Scientist: The target is cold shock protein CspA from Rhizobium meliloti: MNSGTVKWFNSTKGFGFIQPDDGATDVFVHASAVERAGMRSLVEGQKVTYDIVRDTKSGKSSADNLRAA

The starting antibody Fv, numbered sequentially along each chain, is: VH: QVQLQQSGPRLVRPSQTLSLTCAISGDSISRQYGVWSWIRQSPSRGLEWLGRTIYYRDFYNDYAVSVKSRITVNPDTSRNQFTLQLNSVTPEDTALYYCARLLDADSDDGYVDADYWGQGTLVTVSS VL: QSALTQPASVSGSPGQSITISCTGTSSFPIDKGSLNWYQQHPDKAPKVLLYEASKRPSGVSSRFSGSKSGNTASLTISGLQAEDQADYHCSSRGGREFHVFGGGTKLTVL

Structure prediction before any mutation:
């Protein structure tokens, strides 16, 4: 389980980034992951827990299974 | 002034791969927070967003559910362009294809107060 | 069919005001998304008229205005002119899919 703080999220662009608490590289989060979590949006400074999911097509990682911390 | 110039074949056989290129001038494909999209238009389905590539330190791709299993969008920083590849096409993929940089009025890296669209490429999928 | 619902056509006379509606569907509600409007003349790419339901980019006439209430958005064109004859598309960004469109509305200026 990963924890972090929303660095920014832009609903018009449909994505954002989470800054992990452990200081690792920022994690991409798609608006669809926000919707799957039942959240309306994310705001800068919001604390969340999440899983890191790797897209098999691109090899890129993103946040999913978001939960309020 | 930002310009998007499209190129690629206009006729593709069923089961083949549709491949289009969008060359960018007046902006960089690696502009921070840049979003570069492919959109198509047909009489039966109207305007349909297909996918995009997003730049934030690296490229992240995002695709419409309807084409997700068949589509790839490839950024190319050395040529300042991005491509659309759509595999296993059928006649239902016949459409006018556009690349675009969509309006981004709240970007941290600058103010963008207009959409920029390529000139459009009519692609026919036919035997 | 279309992710968002628009009337297929509307018409008006020069000088009139007309309104084009855009309604979300159960699969693609618009009450939370960023709602946009595009104008498209024949043989041209769409051009953004409004973003965030009611904001105009630079160079777009104040004759174009918009609103959104609940799951329905409206584009209003006041002082209708011949050059307003075009197709008008609504779209929503930032939802389950990044970008979805309505079926489009053909505006005829009589």
């Amino acid at each position: 389980m990963n924890s972090g703080t929303v660095k920014w999220f832009n609903s018009t662009k449909g994505f954002g980034f989470i800054q992990p608490d452990d200081g690792a590289t920022d994690v991409f989060v798609h608006a669809s992951a926000v919707e799957r979590a039942g959240m309306r949006s994310l705001v800068e400074g919001q604390k969340v827990t999440y899983d890191i999911v790797r897209d098999t097509k691109s090899g890129k990682s993103s946040a999913d299974n978001l939960r309020a911390a | 002034q930002v310009q998007l110039q499209q190129s690629g074949p206009r006729l593709v056989r069923p089961s083949q791969t549709l491949s289009l290129t969008c060359a960018i001038s007046g902006d960089s494909i690696s502009r921070q927070y840049g979003v570069w999209s492919w959109i198509r238009q047909s009489p039966s389905r109207g305007l349909e967003w297909l996918g995009r590539t997003i730049y934030y330190r690296d490229f992240y791709n995002d695709y419409a559910v309807s084409v997700k299993s068949r589509i790839t969008v490839n950024p190319d920083t050395s040529r300042n362009q991005f491509t659309l590849q759509l595999n296993s096409v059928t006649p239902e993929d016949t459409a006018l294809y556009y690349c675009a940089r969509l309006l981004d009025a709240d970007s941290d890296d600058g103010y963008v107060d207009a959409d920029y669209w390529g000139q459009g490429t009519l692609v026919t999928v036919s035997s | 069919q279309s992710a968002l619902t628009q009337p297929a056509s509307v018409s008006g006379s020069p000088g009139q005001s007309i309104t084009i509606s855009c309604t979300g569907t159960s699969s693609f509600p618009i009450d939370k998304g960023s709602l946009n409007w595009y104008q498209q003349h024949p043989d041209k790419a769409p051009k953004v008229l409004l973003y965030e339901a009611s904001k105009r980019p630079s160079g777009v006439s104040s004759r174009f205005s918009g609103s959104k209430s609940g799951n329905t958005a409206s584009l209003t064109i006041s002082g209708l002119q011949a050059e307003d004859q075009a197709d008008y598309h609504c779209s929503s960004r930032g939802g389950r899919e990044f970008h979805v469109f309505g079926g489009g509305t053909k505006l005829t200026v009589l």

Colleague: All the structures and binding outcomes here come from computation rather than experiment.

Scientist: With H: and L: marking the binder's heavy and light chains, and target residues unprefixed, what does H:D58N/H:F59W/H:D104S/L:F98Y do?

Colleague: Initially, H:D58 forms a salt bridge with K60, H:F59 makes a backbone hydrogen bond to it, H:D104 pairs with K13, and L:F98 rests against K13. This design is a poorer predicted binder, so the start remains the reference, our best so far. No reliable pose emerges, though removing acidic partners from both lysines may be costly.

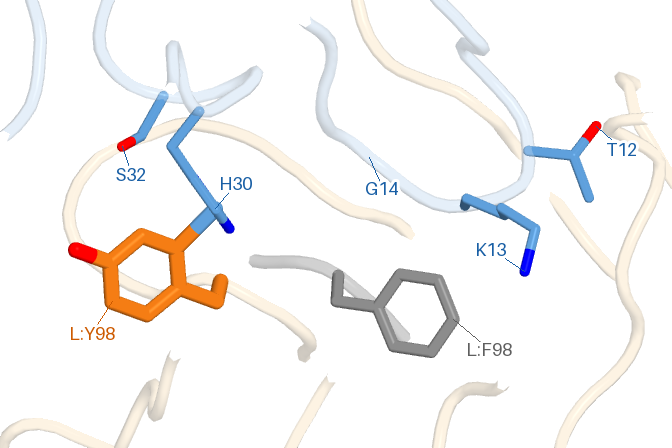
L:F98Y is shown with target T12, K13, G14, H30 and S32, the old side chain gray, the new one orange and target residues blue. Throughout, dashed lines are the polar contacts of just the one model drawn; the text follows the consensus of the predictions, so the two can differ.

Scientist: What about L:R96G/L:F98Y?

Colleague: L:R96 holds E35 through a salt bridge and a backbone hydrogen bond, while L:F98 meets K13. The result is a better predicted binder and becomes the reference. L:G96 grazes H30 and S32, L:Y98 stays against K13, and L:R93 now reaches A31 and the S11 backbone. Glycine may let the loop settle differently, but neither substitution is isolated.

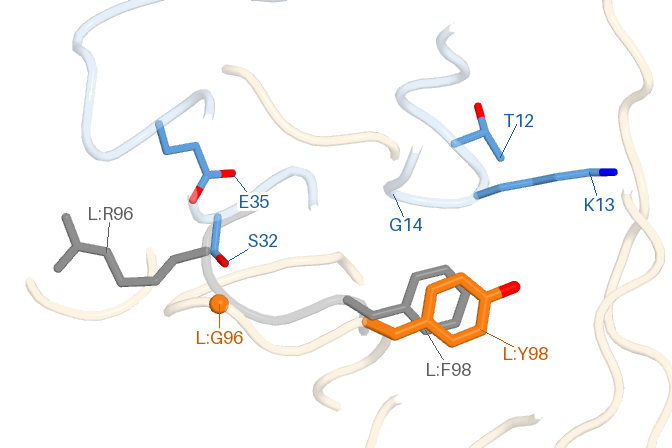
L:F98Y and L:R96G appear with target T12, K13, G14, S32 and E35.

Scientist: How does H:Q32K/H:D109Y/L:A53V fare?

Colleague: None of the old residues touches the target consistently. We get a better predicted binder, and all three substitutions carry forward. The replacements make no lasting contact either, and L:R93 leaves A31, so the contacts do not explain the gain.

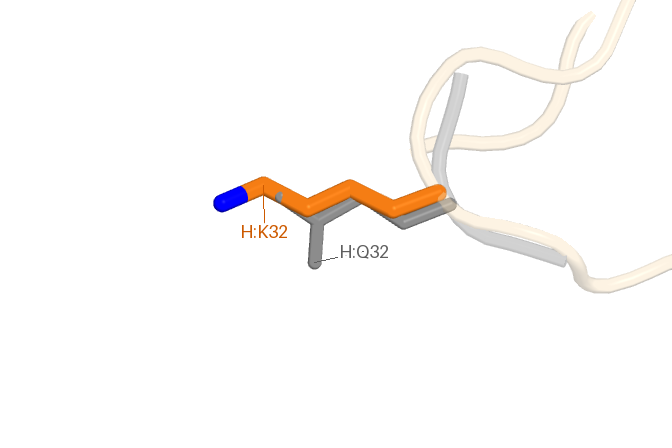
H:Q32K is shown, with no target residue near enough to draw.

Scientist: And H:D108T/H:V112I?

Colleague: Both sit in CDR-H3 without a persistent target partner. Predicted binding is about the same, and the reference stands. Neither new residue engages the target. Elsewhere, H:Y109 gains packing against W8 while L:R93 loses a salt bridge to E35, among other shifts that may cancel out.

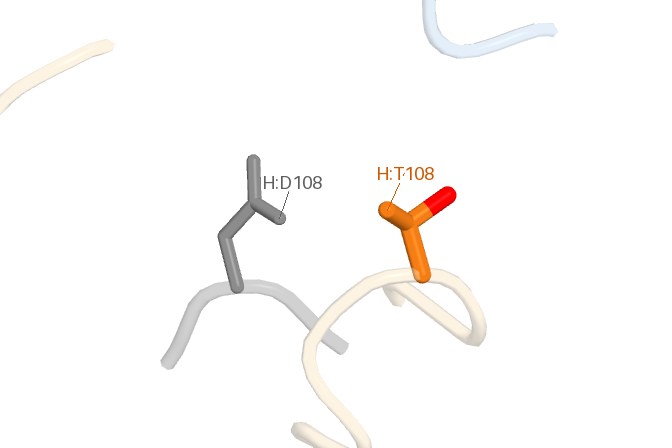
H:D108T is shown with the old binder overlaid on the new pose and no target residue close enough to include.

Scientist: What happens with H:Y33F/L:Y98F?

Colleague: H:Y33, in CDR-H1, lies against W8 and F17 and makes a backbone hydrogen bond to K13, which L:Y98 also touches. This is a far poorer predicted binder, and it is dropped. There is no dependable pose to inspect. Each substitution removes only a hydroxyl, suggesting that at least one of those groups matters.

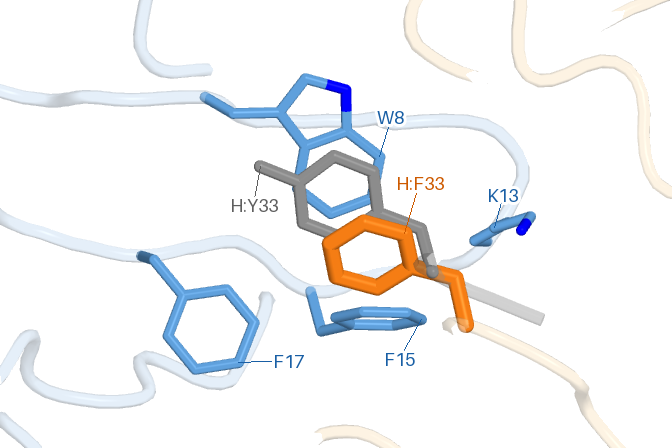
H:Y33F appears with target W8, K13, F15 and F17.

Scientist: What comes of H:L102D/H:L103P/H:D108T/H:V112I?

Colleague: These CDR-H3 residues all lack stable target contacts beforehand. The design is a better predicted binder and takes over as the reference. H:D102 forms a salt bridge with K13, H:P103 brushes it, and H:I112 makes a backbone hydrogen bond to it. H:D113 also pairs with K13 as H:D104 lets go.

Since H:D108T/H:V112I alone changes little, H:L102D/H:L103P appears to make the difference in this background. Aspartate complements the lysine's charge, and proline may shape the loop around it.

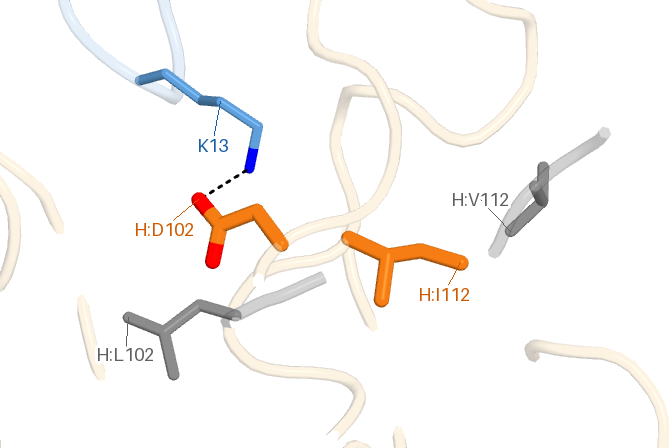
H:L102D and H:V112I are shown with target K13, the old binder overlaid on the new pose.

Scientist: What about H:V35I/H:A105S/L:H99L?

Colleague: H:V35 touches F15. H:A105 nestles against W8, K13 and F15, with a backbone hydrogen bond to N10, while L:H99 has no regular partner. Predicted binding hardly moves, so the reference stays. H:I35 reaches both K13 and F15, but H:S105 loses the alanine's contacts and L:L99 makes none. Packing gained at one site may offset packing lost at another.

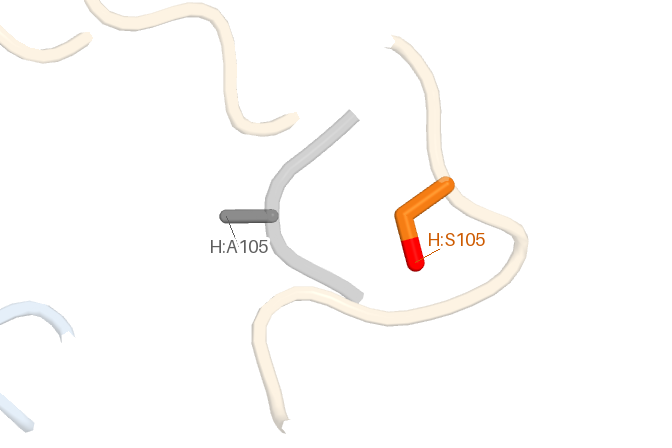
H:A105S is shown with the old binder superimposed on the new pose and no target residue within drawing range.

Scientist: How about H:Y56N/H:R57Q/H:D58E, in CDR-H2?

Colleague: H:Y56 lies against F17 and D26 and hydrogen-bonds to the latter, H:R57 touches T25, and H:D58 pairs with K60. This is probably a poorer predicted binder, and it is not kept. H:N56 retains only F17, H:Q57 skims T25, and H:E58 touches K60 without the salt bridge. Losing the polar links to D26 and K60 could account for a decline.

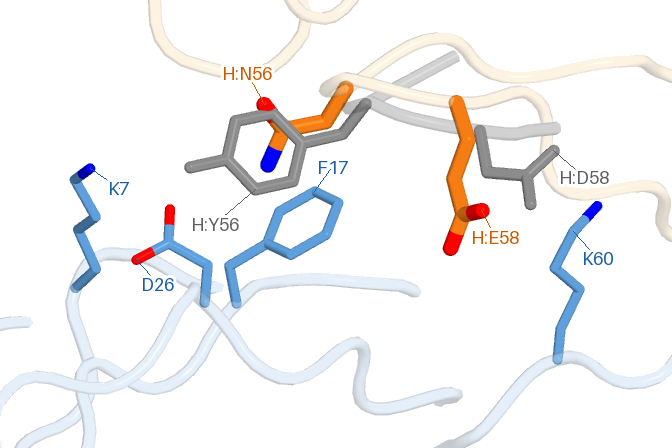
H:Y56N and H:D58E appear with target K7, F17, D26 and K60.

Scientist: What does H:G110S/L:K32Y/L:E97P do?

Colleague: H:G110 makes a backbone hydrogen bond to N10, L:K32 sits near the similarly charged R40, and L:E97 has no lasting contact. A poorer predicted binder results, leaving the reference unchanged. H:S110 still bonds to N10, L:Y32 has no steady partner, and L:P97 meets H30. Meanwhile L:R93 moves from S11 and G14 to T12, and L:Y98 loses its packing against K13. That rearrangement of CDR-L3 may outweigh any relief of charge repulsion.

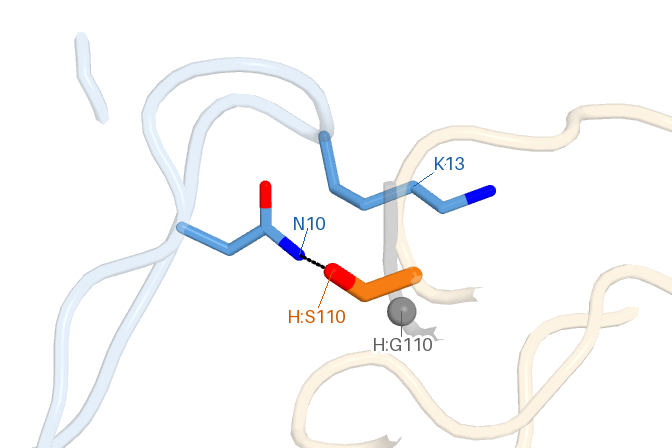
H:G110S is shown with target N10 and K13.

Scientist: And H:Y33W/H:Y111Q/L:K32D/L:N36M?

Colleague: Here H:Y33 hydrogen-bonds to K7 and W8 and rests against W8 and F17. H:Y111 touches T12, L:K32 is near R40, and L:N36 makes no consistent contact. The design is rejected as a far poorer predicted binder. Its pose shifts: H:W33 keeps only W8 packing, H:Q111 and L:D32 engage nothing steadily, and L:M36 grazes T12. H:D62 also loses H30. Tryptophan may fit the tyrosine's site badly, though any of the substitutions could contribute.

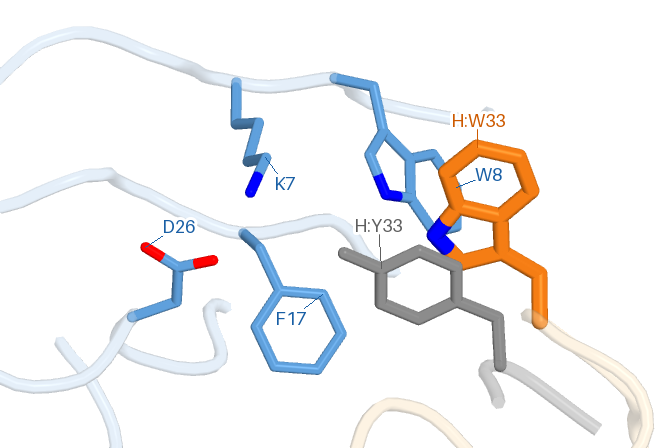
H:Y33W appears with target K7, W8, F17 and D26.

Scientist: How does H:F59V/L:S34L/L:Y98Q turn out?

Colleague: H:F59 only brushes K60, as L:S34 does T12, whereas L:Y98 both packs against K13 and hydrogen-bonds to it. This one is a poorer predicted binder and is set aside. H:V59 makes a backbone hydrogen bond to K60 and L:L34 remains marginal, but L:Q98 loses K13, and H:Y56 loses D26. Glutamine may be a weak substitute for a ring lying along the lysine's hydrocarbon chain.

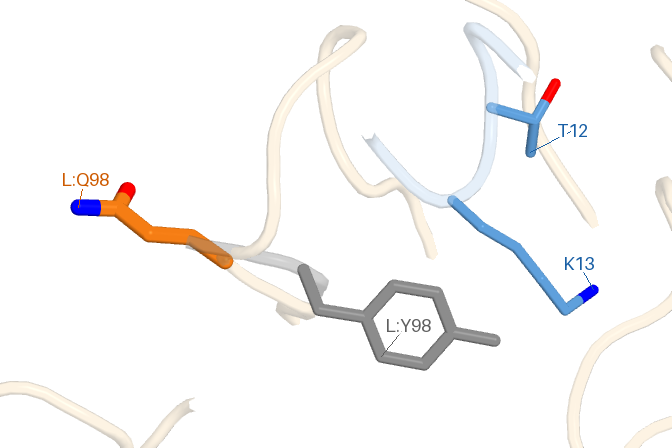
L:Y98Q is shown with target T12 and K13.

Scientist: What about H:Y33L/H:A105P?

Colleague: H:Y33 contacts K7, W8 and F17, and H:A105 contacts W8, N10, K13 and F15. The pair probably gives a poorer predicted binder, so the reference holds. H:L33 keeps just W8, and H:P105 keeps W8 and K13. Leucine lacks the ring and hydroxyl, and proline restricts the backbone, which may explain the lost packing and hydrogen bonds.

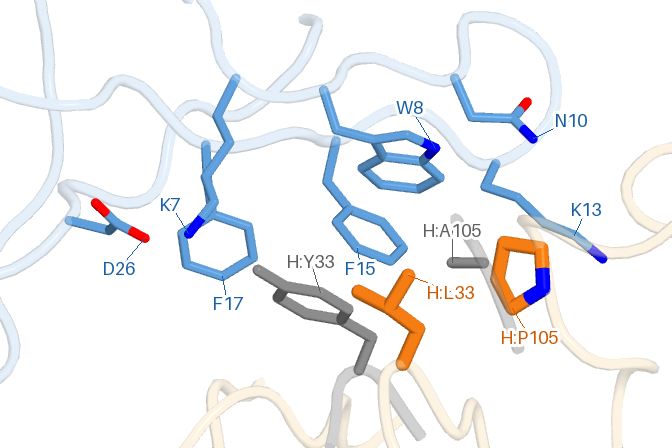
H:A105P and H:Y33L appear with target K7, W8, N10, K13, F15, F17 and D26.

Scientist: What happens with H:S30N/H:V35I/L:H99L?

Colleague: Of these, only H:V35 has a steady partner, F15. The combination is a better predicted binder and becomes the reference. H:I35 spans K13 and F15, H:N30 and L:L99 have no lasting contacts, and H:A105 gives up F15. Isoleucine may fill the space more fully. However, H:V35I/L:H99L brings no gain alongside H:A105S, so keeping the alanine or adding H:S30N may matter too.

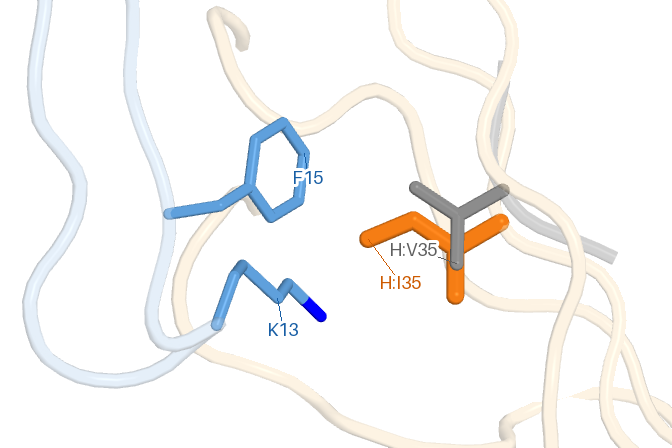
H:V35I is shown with target K13 and F15.

Scientist: And H:D102E/L:Y98F?

Colleague: Both old residues engage K13, H:D102 by a salt bridge and L:Y98 by packing. This design is a far poorer predicted binder and is discarded. H:E102 preserves the salt bridge, but L:F98 loses its contact, and H:Y60 comes off F17. The earlier design containing L:Y98F also falls sharply, which points toward the hydroxyl, although the longer glutamate could disturb the fit as well.

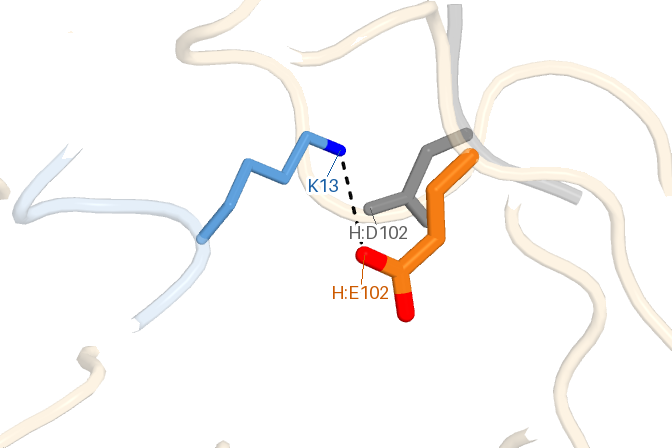
H:D102E appears with target K13.

Scientist: Which design is best overall?

Colleague: The one carrying H:S30N/H:Q32K/H:V35I/H:L102D/H:L103P/H:D108T/H:D109Y/H:V112I and L:A53V/L:R96G/L:F98Y/L:H99L. It is a far better predicted binder than the start, with moderate confidence in its modelled interface. Its sequence is: VH: QVQLQQSGPRLVRPSQTLSLTCAISGDSINRKYGIWSWIRQSPSRGLEWLGRTIYYRDFYNDYAVSVKSRITVNPDTSRNQFTLQLNSVTPEDTALYYCARDPDADSTYGYIDADYWGQGTLVTVSS VL: QSALTQPASVSGSPGQSITISCTGTSSFPIDKGSLNWYQQHPDKAPKVLLYEVSKRPSGVSSRFSGSKSGNTASLTISGLQAEDQADYHCSSRGGGEYLVFGGGTKLTVL

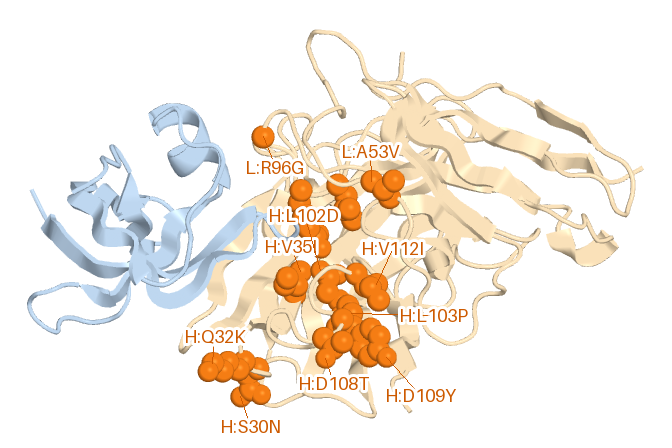
The whole final complex is shown with the target pale blue, the binder pale orange and side chains that differ from the start as orange spheres.

Scientist: So what does this target want from a binder?

Colleague: The predictions favor surrounding K13 with acidic side chains at H:D102 and H:D113, hydrogen bonds from H:R52 and H:I112, and a tyrosine at L:Y98. For the aromatic face of W8, F15, F17 and F28, they favor the rings of H:Y33, H:Y56 and H:Y60 and the branched hydrophobic side chains of H:I35 and H:I54. Polar partners line the edges: H:Y56 with K7 and D26, H:D58 with K60, H:D62 with H30, and L:R93 with S11 and E35.

They disfavor replacing H:Y33 or L:Y98, even with other aromatics, and probably disfavor breaking the CDR-H2 links to D26 and K60. Every design combines substitutions, so these preferences for individual positions remain inferences.